The binder covers a surface of the Rho termination protein from unclassified Acidobacteriota where helices run into loops, presenting hydrophobic side chains, charged side chains and exposed backbone. The structures and binding effects described here all come from computation, and none is measured.

Target sequence, which may be one domain of the protein: MEWKDLEKMTVLKLREEALKFPEIEGVHGKNKEQLMDELAKSLGIEKPHVHFAEKVVHTKSDLKHKIKELKTERENVLQAHDHKKLHDVRRQVHKLKHEIRKIEAKAAHS

Starting antibody Fv: VH: QVQLVQSGAEVKKPGASVKVSCKASGYTFKRNFIHWVRQAPGQGLEWMGYININTGGAKYNEKFKGKATMTSDTSASTAYMELSSLRSDDTAVYYCARSPMLGTLSFDYWGQGTTVTVSS VL: DIVMTQSPSTLSASVGDRVTITCKASQSISKHLAWYQQKPGKAPKLLISDASTLQSGVPSRFSGSGSGTEFTLTISSLQPDDFATYFCQQGLKSPLTFGQGTKLEIK

Predicted starting complex, target first:
Amino acid sequence: MEWKDLEKMTVLKLREEALKFPEIEGVHGKNKEQLMDELAKSLGIEKPHVHFAEKVVHTKSDLKHKIKELKTERENVLQAHDHKKLHDVRRQVHKLKHEIRKIEAKAAHS
Amino acid sequence: QVQLVQSGAEVKKPGASVKVSCKASGYTFKRNFIHWVRQAPGQGLEWMGYININTGGAKYNEKFKGKATMTSDTSASTAYMELSSLRSDDTAVYYCARSPMLGTLSFDYWGQGTTVTVSS
Amino acid sequence: DIVMTQSPSTLSASVGDRVTITCKASQSISKHLAWYQQKPGKAPKLLISDASTLQSGVPSRFSGSGSGTEFTLTISSLQPDDFATYFCQQGLKSPLTFGQGTKLEIK
């Protein structure tokens, strides 16, 4: 059983299969991609490699702590009227928030 | 060669519990469901539930919720079913059986059965 | 729950006979139907999956047909080894359910 076998199924067929698994809830509210992801986990089959690098070491807590530090720096930079540093700090906060969203999305599918 | 070997017969008093084992060999244990099916003396077959070895998730026939607990030990290729608060009408042969995880859930290999006798 | 009803409950037949066992589902199960043979003191043995797919090692005298709500198991020429109890089972929807069984006896 491979990922390709799931791809060949209609959403109706995927729902029928997903109803067999007690850990898969809200089957009728899920789209094809969500059903395939959940079925792959329950079947123990590997989803083809996605572009995102897997970050084994980083935790959500570490990233949230760094964001708090950057927000403090942002306030200092605003008071100093340093627009270049302000842009850089805002970019870093945005980047870290994006990383947190990736971790949350991966955990929801794992 | 696919094989499911169950633990031996048990004699229990009412109110006790029992844990039946089902050791799998000859296939990849994580590739199938393990089901439990009971057969009371002179009676037909009754599906009790299954366990997904990959997730540890179990699905129970409502009739057996609170009575049966299904678990597995993947490193030992063994599934377990524990029956609690045994009564005389729990006297039966208990089978484990495997099925595919997709399509029709049919039982292509069965354990030899474990007789559980509950008597005062 | 999907109720599976077999007929007849007991069937007497002779070696060489053609026998047919019927299984009815209380609602459509498409082709998600299995047939088992069980001999006294033994675990059931899968004969047919998906209504008509003969399992490896099962003699070709066994065949299955049907879909939806009505299914048959046929033994074309009964052999001494075939005297047993036969069960149908729906494998579509939890709880999985069996028919009550058909005991095939020697006449």

Numbering is sequential along each chain rather than by an antibody scheme. In the starting design, heavy-chain CDR-H1 meets target Phe21, CDR-H2 lies along target Leu19 to Glu23 and reaches Ser42 and Leu43, and CDR-H3 covers target Met1, Glu17, Lys20 and Leu43. Light-chain CDR-L3 rests against target Glu16.

## Design 1

The heavy-chain p.Leu105Tyr variant is set against the starting design, and its predicted binding is inferior. Heavy-chain Leu105 packs against target Lys20, whereas the tyrosine cannot be placed reliably. Leucine probably suits the aliphatic stem of the lysine better than a bulky ring does.

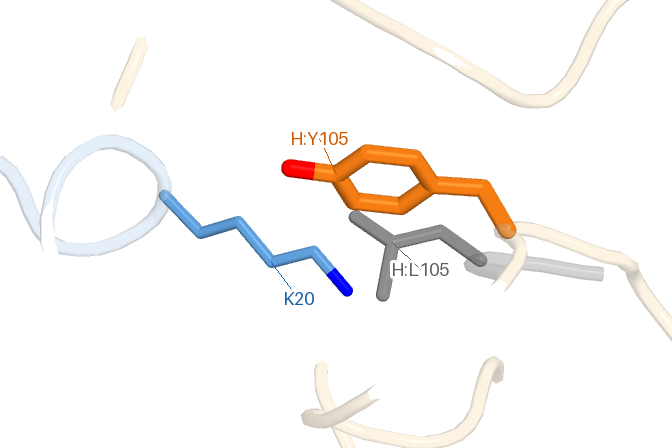
Heavy-chain p.Leu105Tyr beside target Lys20, with the old side chain gray, the new one orange and the target blue. Here and below, any dashes link polar atoms that lie close in one sampled model; the text counts only contacts that most of the models share.

## Design 2

With heavy-chain p.Arg31Met and p.Phe33Ala, the complex is modelled as far less tight than that of the best design so far. Before the edits, Arg31 only grazes target Met1 and Phe33 lies against target Phe21; afterwards, their positions are uncertain. Loss of the aromatic contact is a plausible cause, although the two edits are not separated.

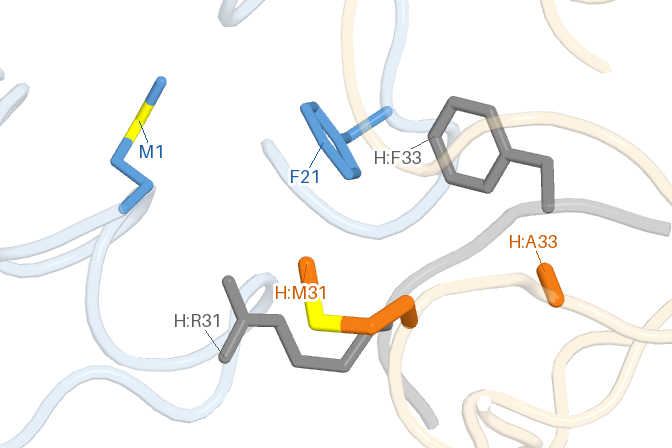
Heavy-chain p.Phe33Ala and p.Arg31Met with target Met1 and Phe21.

## Design 3

Heavy-chain p.Gly103Ser and p.Leu105Glu together are expected to weaken the complex greatly. The Gly103 backbone hydrogen-bonds to target Glu17 and Lys20, and Leu105 rests on that same lysine. The variant has no dependable geometry. Serine may crowd the loop, and glutamate may be a poor substitute for hydrophobic packing, even beside a positive charge.

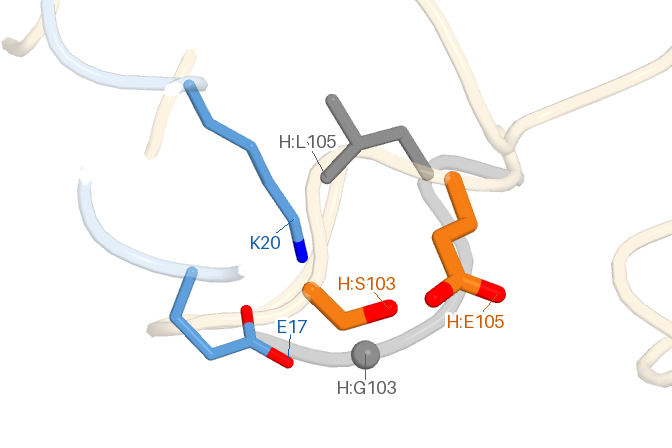
Heavy-chain p.Gly103Ser and p.Leu105Glu laid onto the earlier pose, with target Glu17 and Lys20.

## Design 4

The variant carrying heavy-chain p.Asn52His and p.Gly103Gln is compared with the best design so far, and its computed binding is far inferior. Asn52 touches target Phe21 and hydrogen-bonds to target Glu23 and the Ser42 backbone, while Gly103 bonds to target Glu17 and Lys20. Neither replacement is positioned with confidence. Both are larger, so crowding at either site could be responsible.

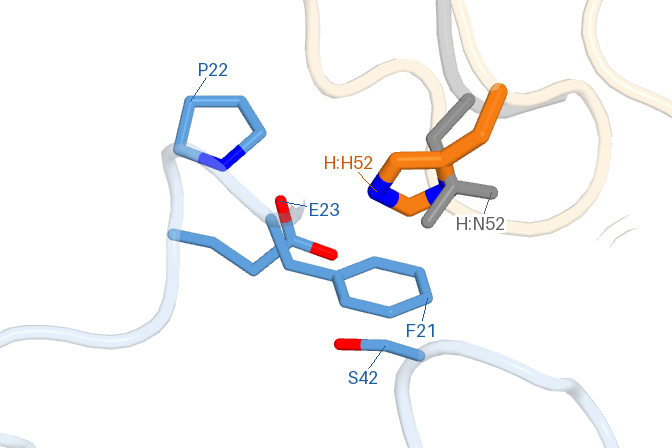
Heavy-chain p.Asn52His laid onto the earlier pose, with target Phe21, Pro22, Glu23 and Ser42.

## Design 5

The heavy-chain p.Thr55Asp variant is predicted to bind less tightly than the best design so far. Thr55 hydrogen-bonds to target Glu23 and packs against it and target Ser42. The contacts of the aspartate are unresolved, but exchanging a hydroxyl donor for a negative charge next to a glutamate is likely to be unfavorable.

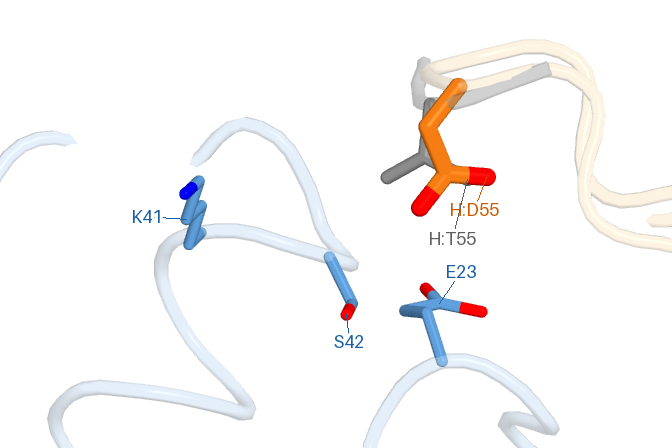
Heavy-chain p.Thr55Asp with target Glu23, Lys41 and Ser42.

## Design 6

Heavy-chain p.Leu105Val is expected to weaken the complex. Whether valine keeps the contact that leucine makes with target Lys20 is unclear, but its shorter, beta-branched side chain may not reach. Taken with the tyrosine variant, this suggests that length and shape matter here as well as hydrophobicity.

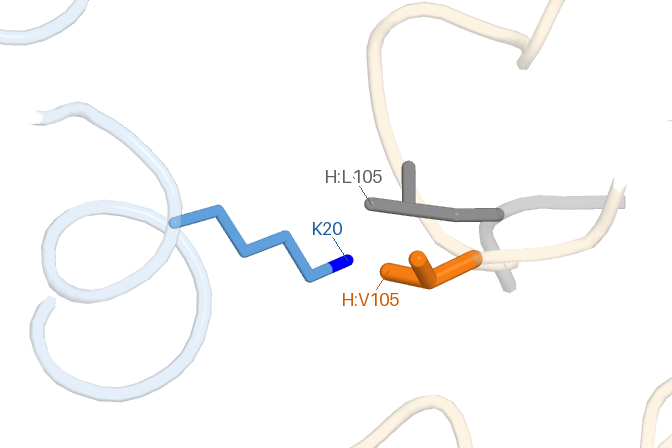
Heavy-chain p.Leu105Val beside target Lys20.

## Design 7

Set against the best design so far, the heavy-chain p.Gly103Leu variant has far inferior predicted binding. The glycine backbone bonds to target Glu17 and Lys20, and no reliable arrangement emerges for leucine. This edit isolates a position previously changed only in pairs. All three results fit a loop that needs the small size or backbone freedom of glycine to approach the target helix.

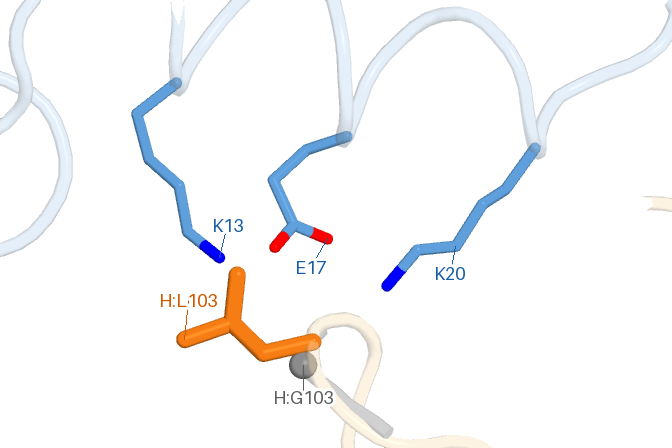
Heavy-chain p.Gly103Leu laid onto the earlier pose, with target Lys13, Glu17 and Lys20.

## Design 8

The complex with the heavy-chain p.Phe33Ile variant is computed to be less tight than that of the best design so far. Phe33 packs against target Phe21, while the placement of isoleucine is uncertain. A branched aliphatic group probably cannot reproduce the broad contact between two aromatic rings.

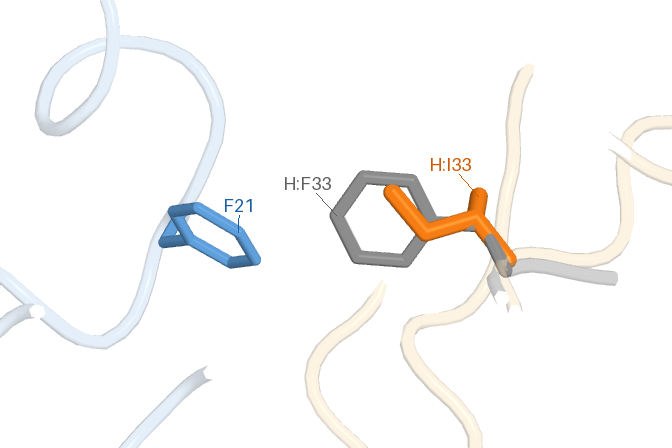
Heavy-chain p.Phe33Ile beside target Phe21.

## Design 9

Heavy-chain p.Asn52Phe is expected to leave the strength of the complex about unchanged, and it is not carried forward. The ring keeps the contact with target Phe21 and replaces the hydrogen bonds to target Glu23 and Ser42 with packing. Nearby, heavy-chain Asn54 loses its bond to the target Ser42 backbone and heavy-chain Thr55 its bond to target Glu23, while heavy-chain Phe33 gains contact with target Lys20. The added packing appears to offset the lost polar contacts.

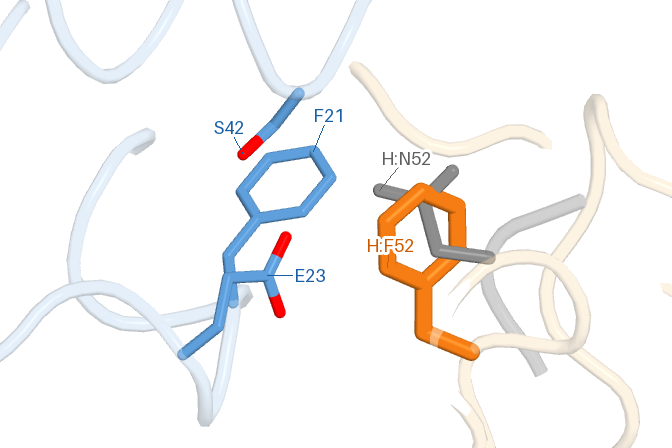
Heavy-chain p.Asn52Phe with target Phe21, Glu23 and Ser42.

## Design 10

The variant with heavy-chain p.Phe33Thr and p.Lys59Leu is weighed against the best design so far, and its modelled binding is far inferior. Phe33 contacts target Phe21, and Lys59 hydrogen-bonds to the target Leu19 backbone while lying against Pro22. The new contacts cannot be assigned. Threonine lacks the ring and leucine lacks the side-chain donor, so either edit or both may contribute.

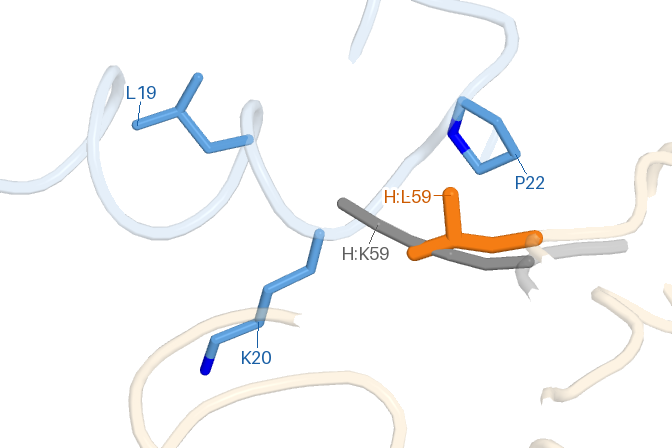
Heavy-chain p.Lys59Leu with target Leu19, Lys20 and Pro22.

## Design 11

With heavy-chain p.Asn52Met and p.Leu102Asn, the antibody is predicted to bind far less tightly than the best design so far. Leu102 sits against target Met1, Glu17 and Leu43, and Asn52 bonds to target Glu23 and Ser42. The variant yields no trustworthy pose. A polar amide probably suits the largely hydrophobic site of Leu102 poorly, though the methionine may share the cost.

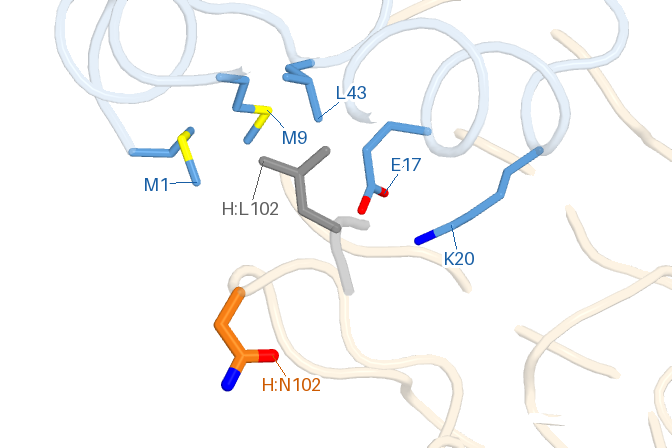
Heavy-chain p.Leu102Asn laid onto the earlier pose, with target Met1, Met9, Glu17, Lys20 and Leu43.

## Design 12

Heavy-chain p.Phe33Val and p.Tyr50His are together expected to weaken the complex. Tyr50 hydrogen-bonds to the target Lys20 backbone and packs against Pro22, next to where heavy-chain Phe33 meets target Phe21. Neither new side chain has a well-defined position. Both are shorter and may fail to reach this stretch, but their effects cannot be told apart.

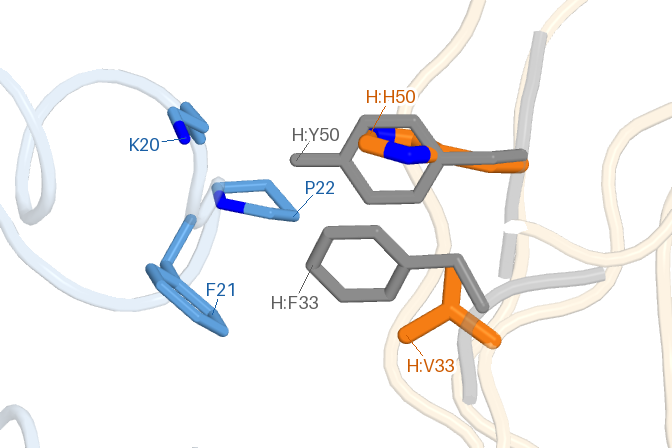
Heavy-chain p.Tyr50His and p.Phe33Val laid onto the earlier pose, with target Lys20, Phe21 and Pro22.

## Design 13

The heavy-chain p.Asn52Tyr variant is set against the best design so far, still the starting design, and its predicted binding is inferior. What replaces the contacts of asparagine with target Phe21, Glu23 and Ser42 is unknown. Because phenylalanine is tolerated, the ring alone is an unlikely cause, and the extra hydroxyl may be hard to accommodate.

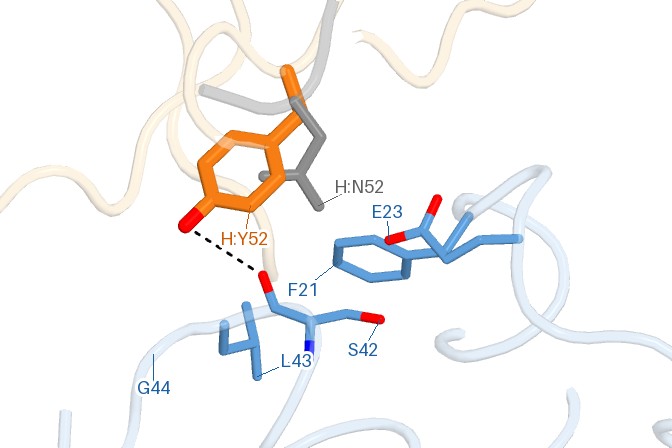
Heavy-chain p.Asn52Tyr with target Phe21, Glu23, Ser42, Leu43 and Gly44.

## Design 14

The heavy-chain p.Ile53Pro variant is computed to bind far more tightly than the best design so far, and the edit is carried forward. Neither isoleucine nor proline makes a persistent target contact. Among the heavy-chain neighbors, Asn54 gains a hydrogen bond to the target Lys41 backbone, and Asn52 loses its packing against target Phe21. These shifts hardly account for so large an effect. Proline restricts the backbone and may hold CDR-H2 in a shape that suits the target.

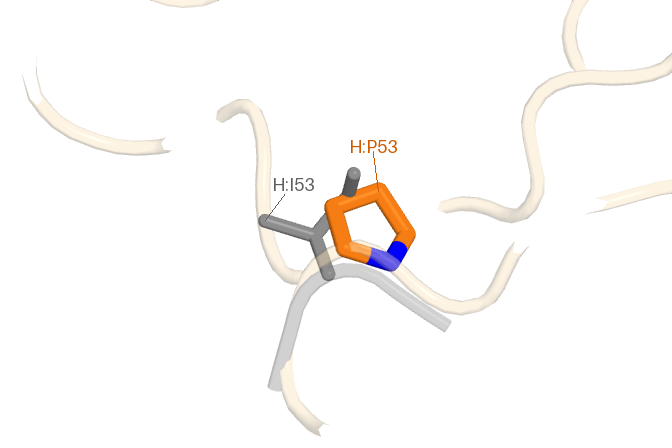
Heavy-chain p.Ile53Pro, with no target residue near enough to be drawn.

## Design 15

Heavy-chain p.Asn32Tyr and light-chain p.Leu92Ile, added to the Pro53 design, are expected to strengthen the complex, and both are carried forward. Heavy-chain position 32 has no lasting target contact before or after. Light-chain Leu92 only brushes target Glu16 at this stage, and isoleucine makes no consistent contact. The contacts do not explain the gain, and neither edit can be credited alone.

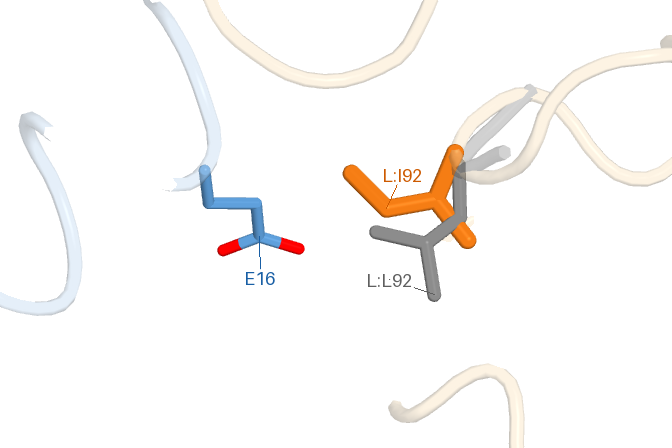
Light-chain p.Leu92Ile beside target Glu16.

## Design 16

The heavy-chain p.Met101Leu variant is compared with design 15, the best design so far, and its modelled binding is inferior. Both side chains pack against target Phe21 and Leu43. Elsewhere, heavy-chain Asn52 regains contact with target Phe21, and heavy-chain Asn54 loses its bond to the target Lys41 backbone, reversing the shifts seen with proline. Flexible, unbranched methionine may let the antibody settle more favorably, and it is retained.

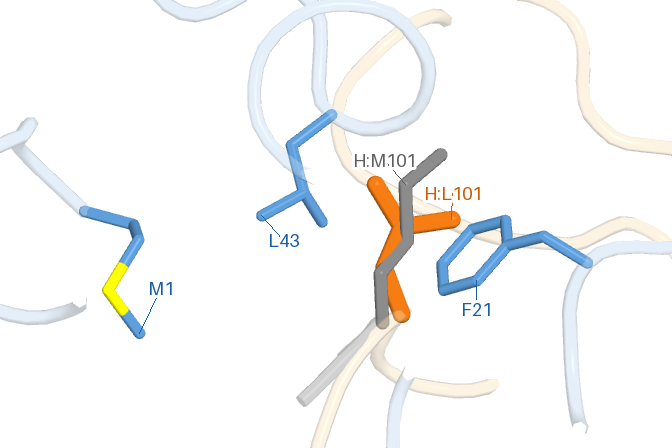
Heavy-chain p.Met101Leu with target Met1, Phe21 and Leu43.

## Design 17

With heavy-chain p.Asn54Tyr and p.Thr55Arg, the complex is predicted to be less tight than that of the best design so far, and neither edit is kept. Tyrosine trades hydrogen bonds to the backbone of target Lys41 and Ser42 for packing against Gly44. Arginine lies along target Glu23, Lys41 and Ser42 but, despite its complementary charge, lacks the hydrogen bond that threonine makes to Glu23. Here the added packing apparently fails to repay the lost bonds.

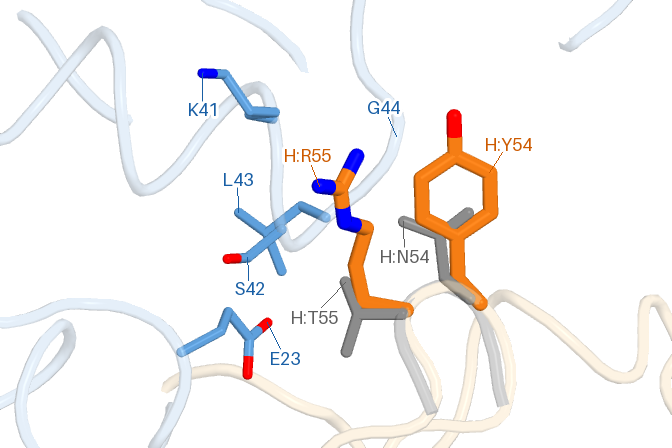
Heavy-chain p.Thr55Arg and p.Asn54Tyr, with the old binder laid onto the new pose, beside target Glu23 and Lys41 to Gly44.

## Overall result

The best design overall is design 15, which carries heavy-chain p.Asn32Tyr and p.Ile53Pro and light-chain p.Leu92Ile. Its predicted binding is far better than that of the starting design, and its interface is modelled with moderate confidence.

Final sequence: VH: QVQLVQSGAEVKKPGASVKVSCKASGYTFKRYFIHWVRQAPGQGLEWMGYINPNTGGAKYNEKFKGKATMTSDTSASTAYMELSSLRSDDTAVYYCARSPMLGTLSFDYWGQGTTVTVSS VL: DIVMTQSPSTLSASVGDRVTITCKASQSISKHLAWYQQKPGKAPKLLISDASTLQSGVPSRFSGSGSGTEFTLTISSLQPDDFATYFCQQGIKSPLTFGQGTKLEIK

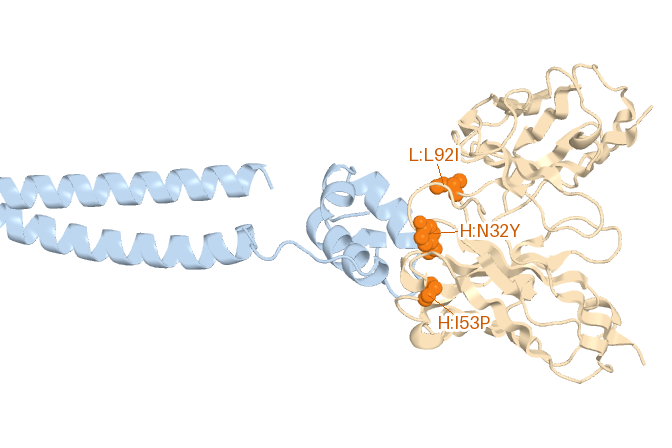
The whole final complex, with the target pale blue, the binder pale orange and the side chains that differ from the start as orange spheres.

The predictions favor a heavy-chain interface with closely fitted hydrophobic packing: aromatic Phe33 against target Lys20 and Phe21, flexible Met101 against target Phe21 and Leu43, Leu102 against target Met1, Glu17 and Leu43, and Leu105 along target Lys20. They strongly favor glycine at heavy-chain position 103, whose backbone bonds to target Glu17 and Lys20.

Around this packing, they favor heavy-chain hydrogen-bond donors directed at the target backbone: Tyr50 to Lys20, Lys59 to Leu19, Asn54 to Lys41 and Ser42, and, in the final model, Arg31 to Leu43 and Gly44. These four donors, like Leu102, are varied only in paired edits, so their individual importance is less certain. Heavy-chain Thr55 offers a hydroxyl to target Glu23, and position 52 accepts asparagine or phenylalanine. Away from direct contact, the predictions favor heavy-chain Pro53 and the pairing of heavy-chain Tyr32 with light-chain Ile92.

On the heavy chain, the predictions disfavor adding a side chain at 103, removing the ring at 33, placing an acid at 55, using tyrosine at 52 or leucine at 101, and replacing Leu105 with a shorter or bulkier residue.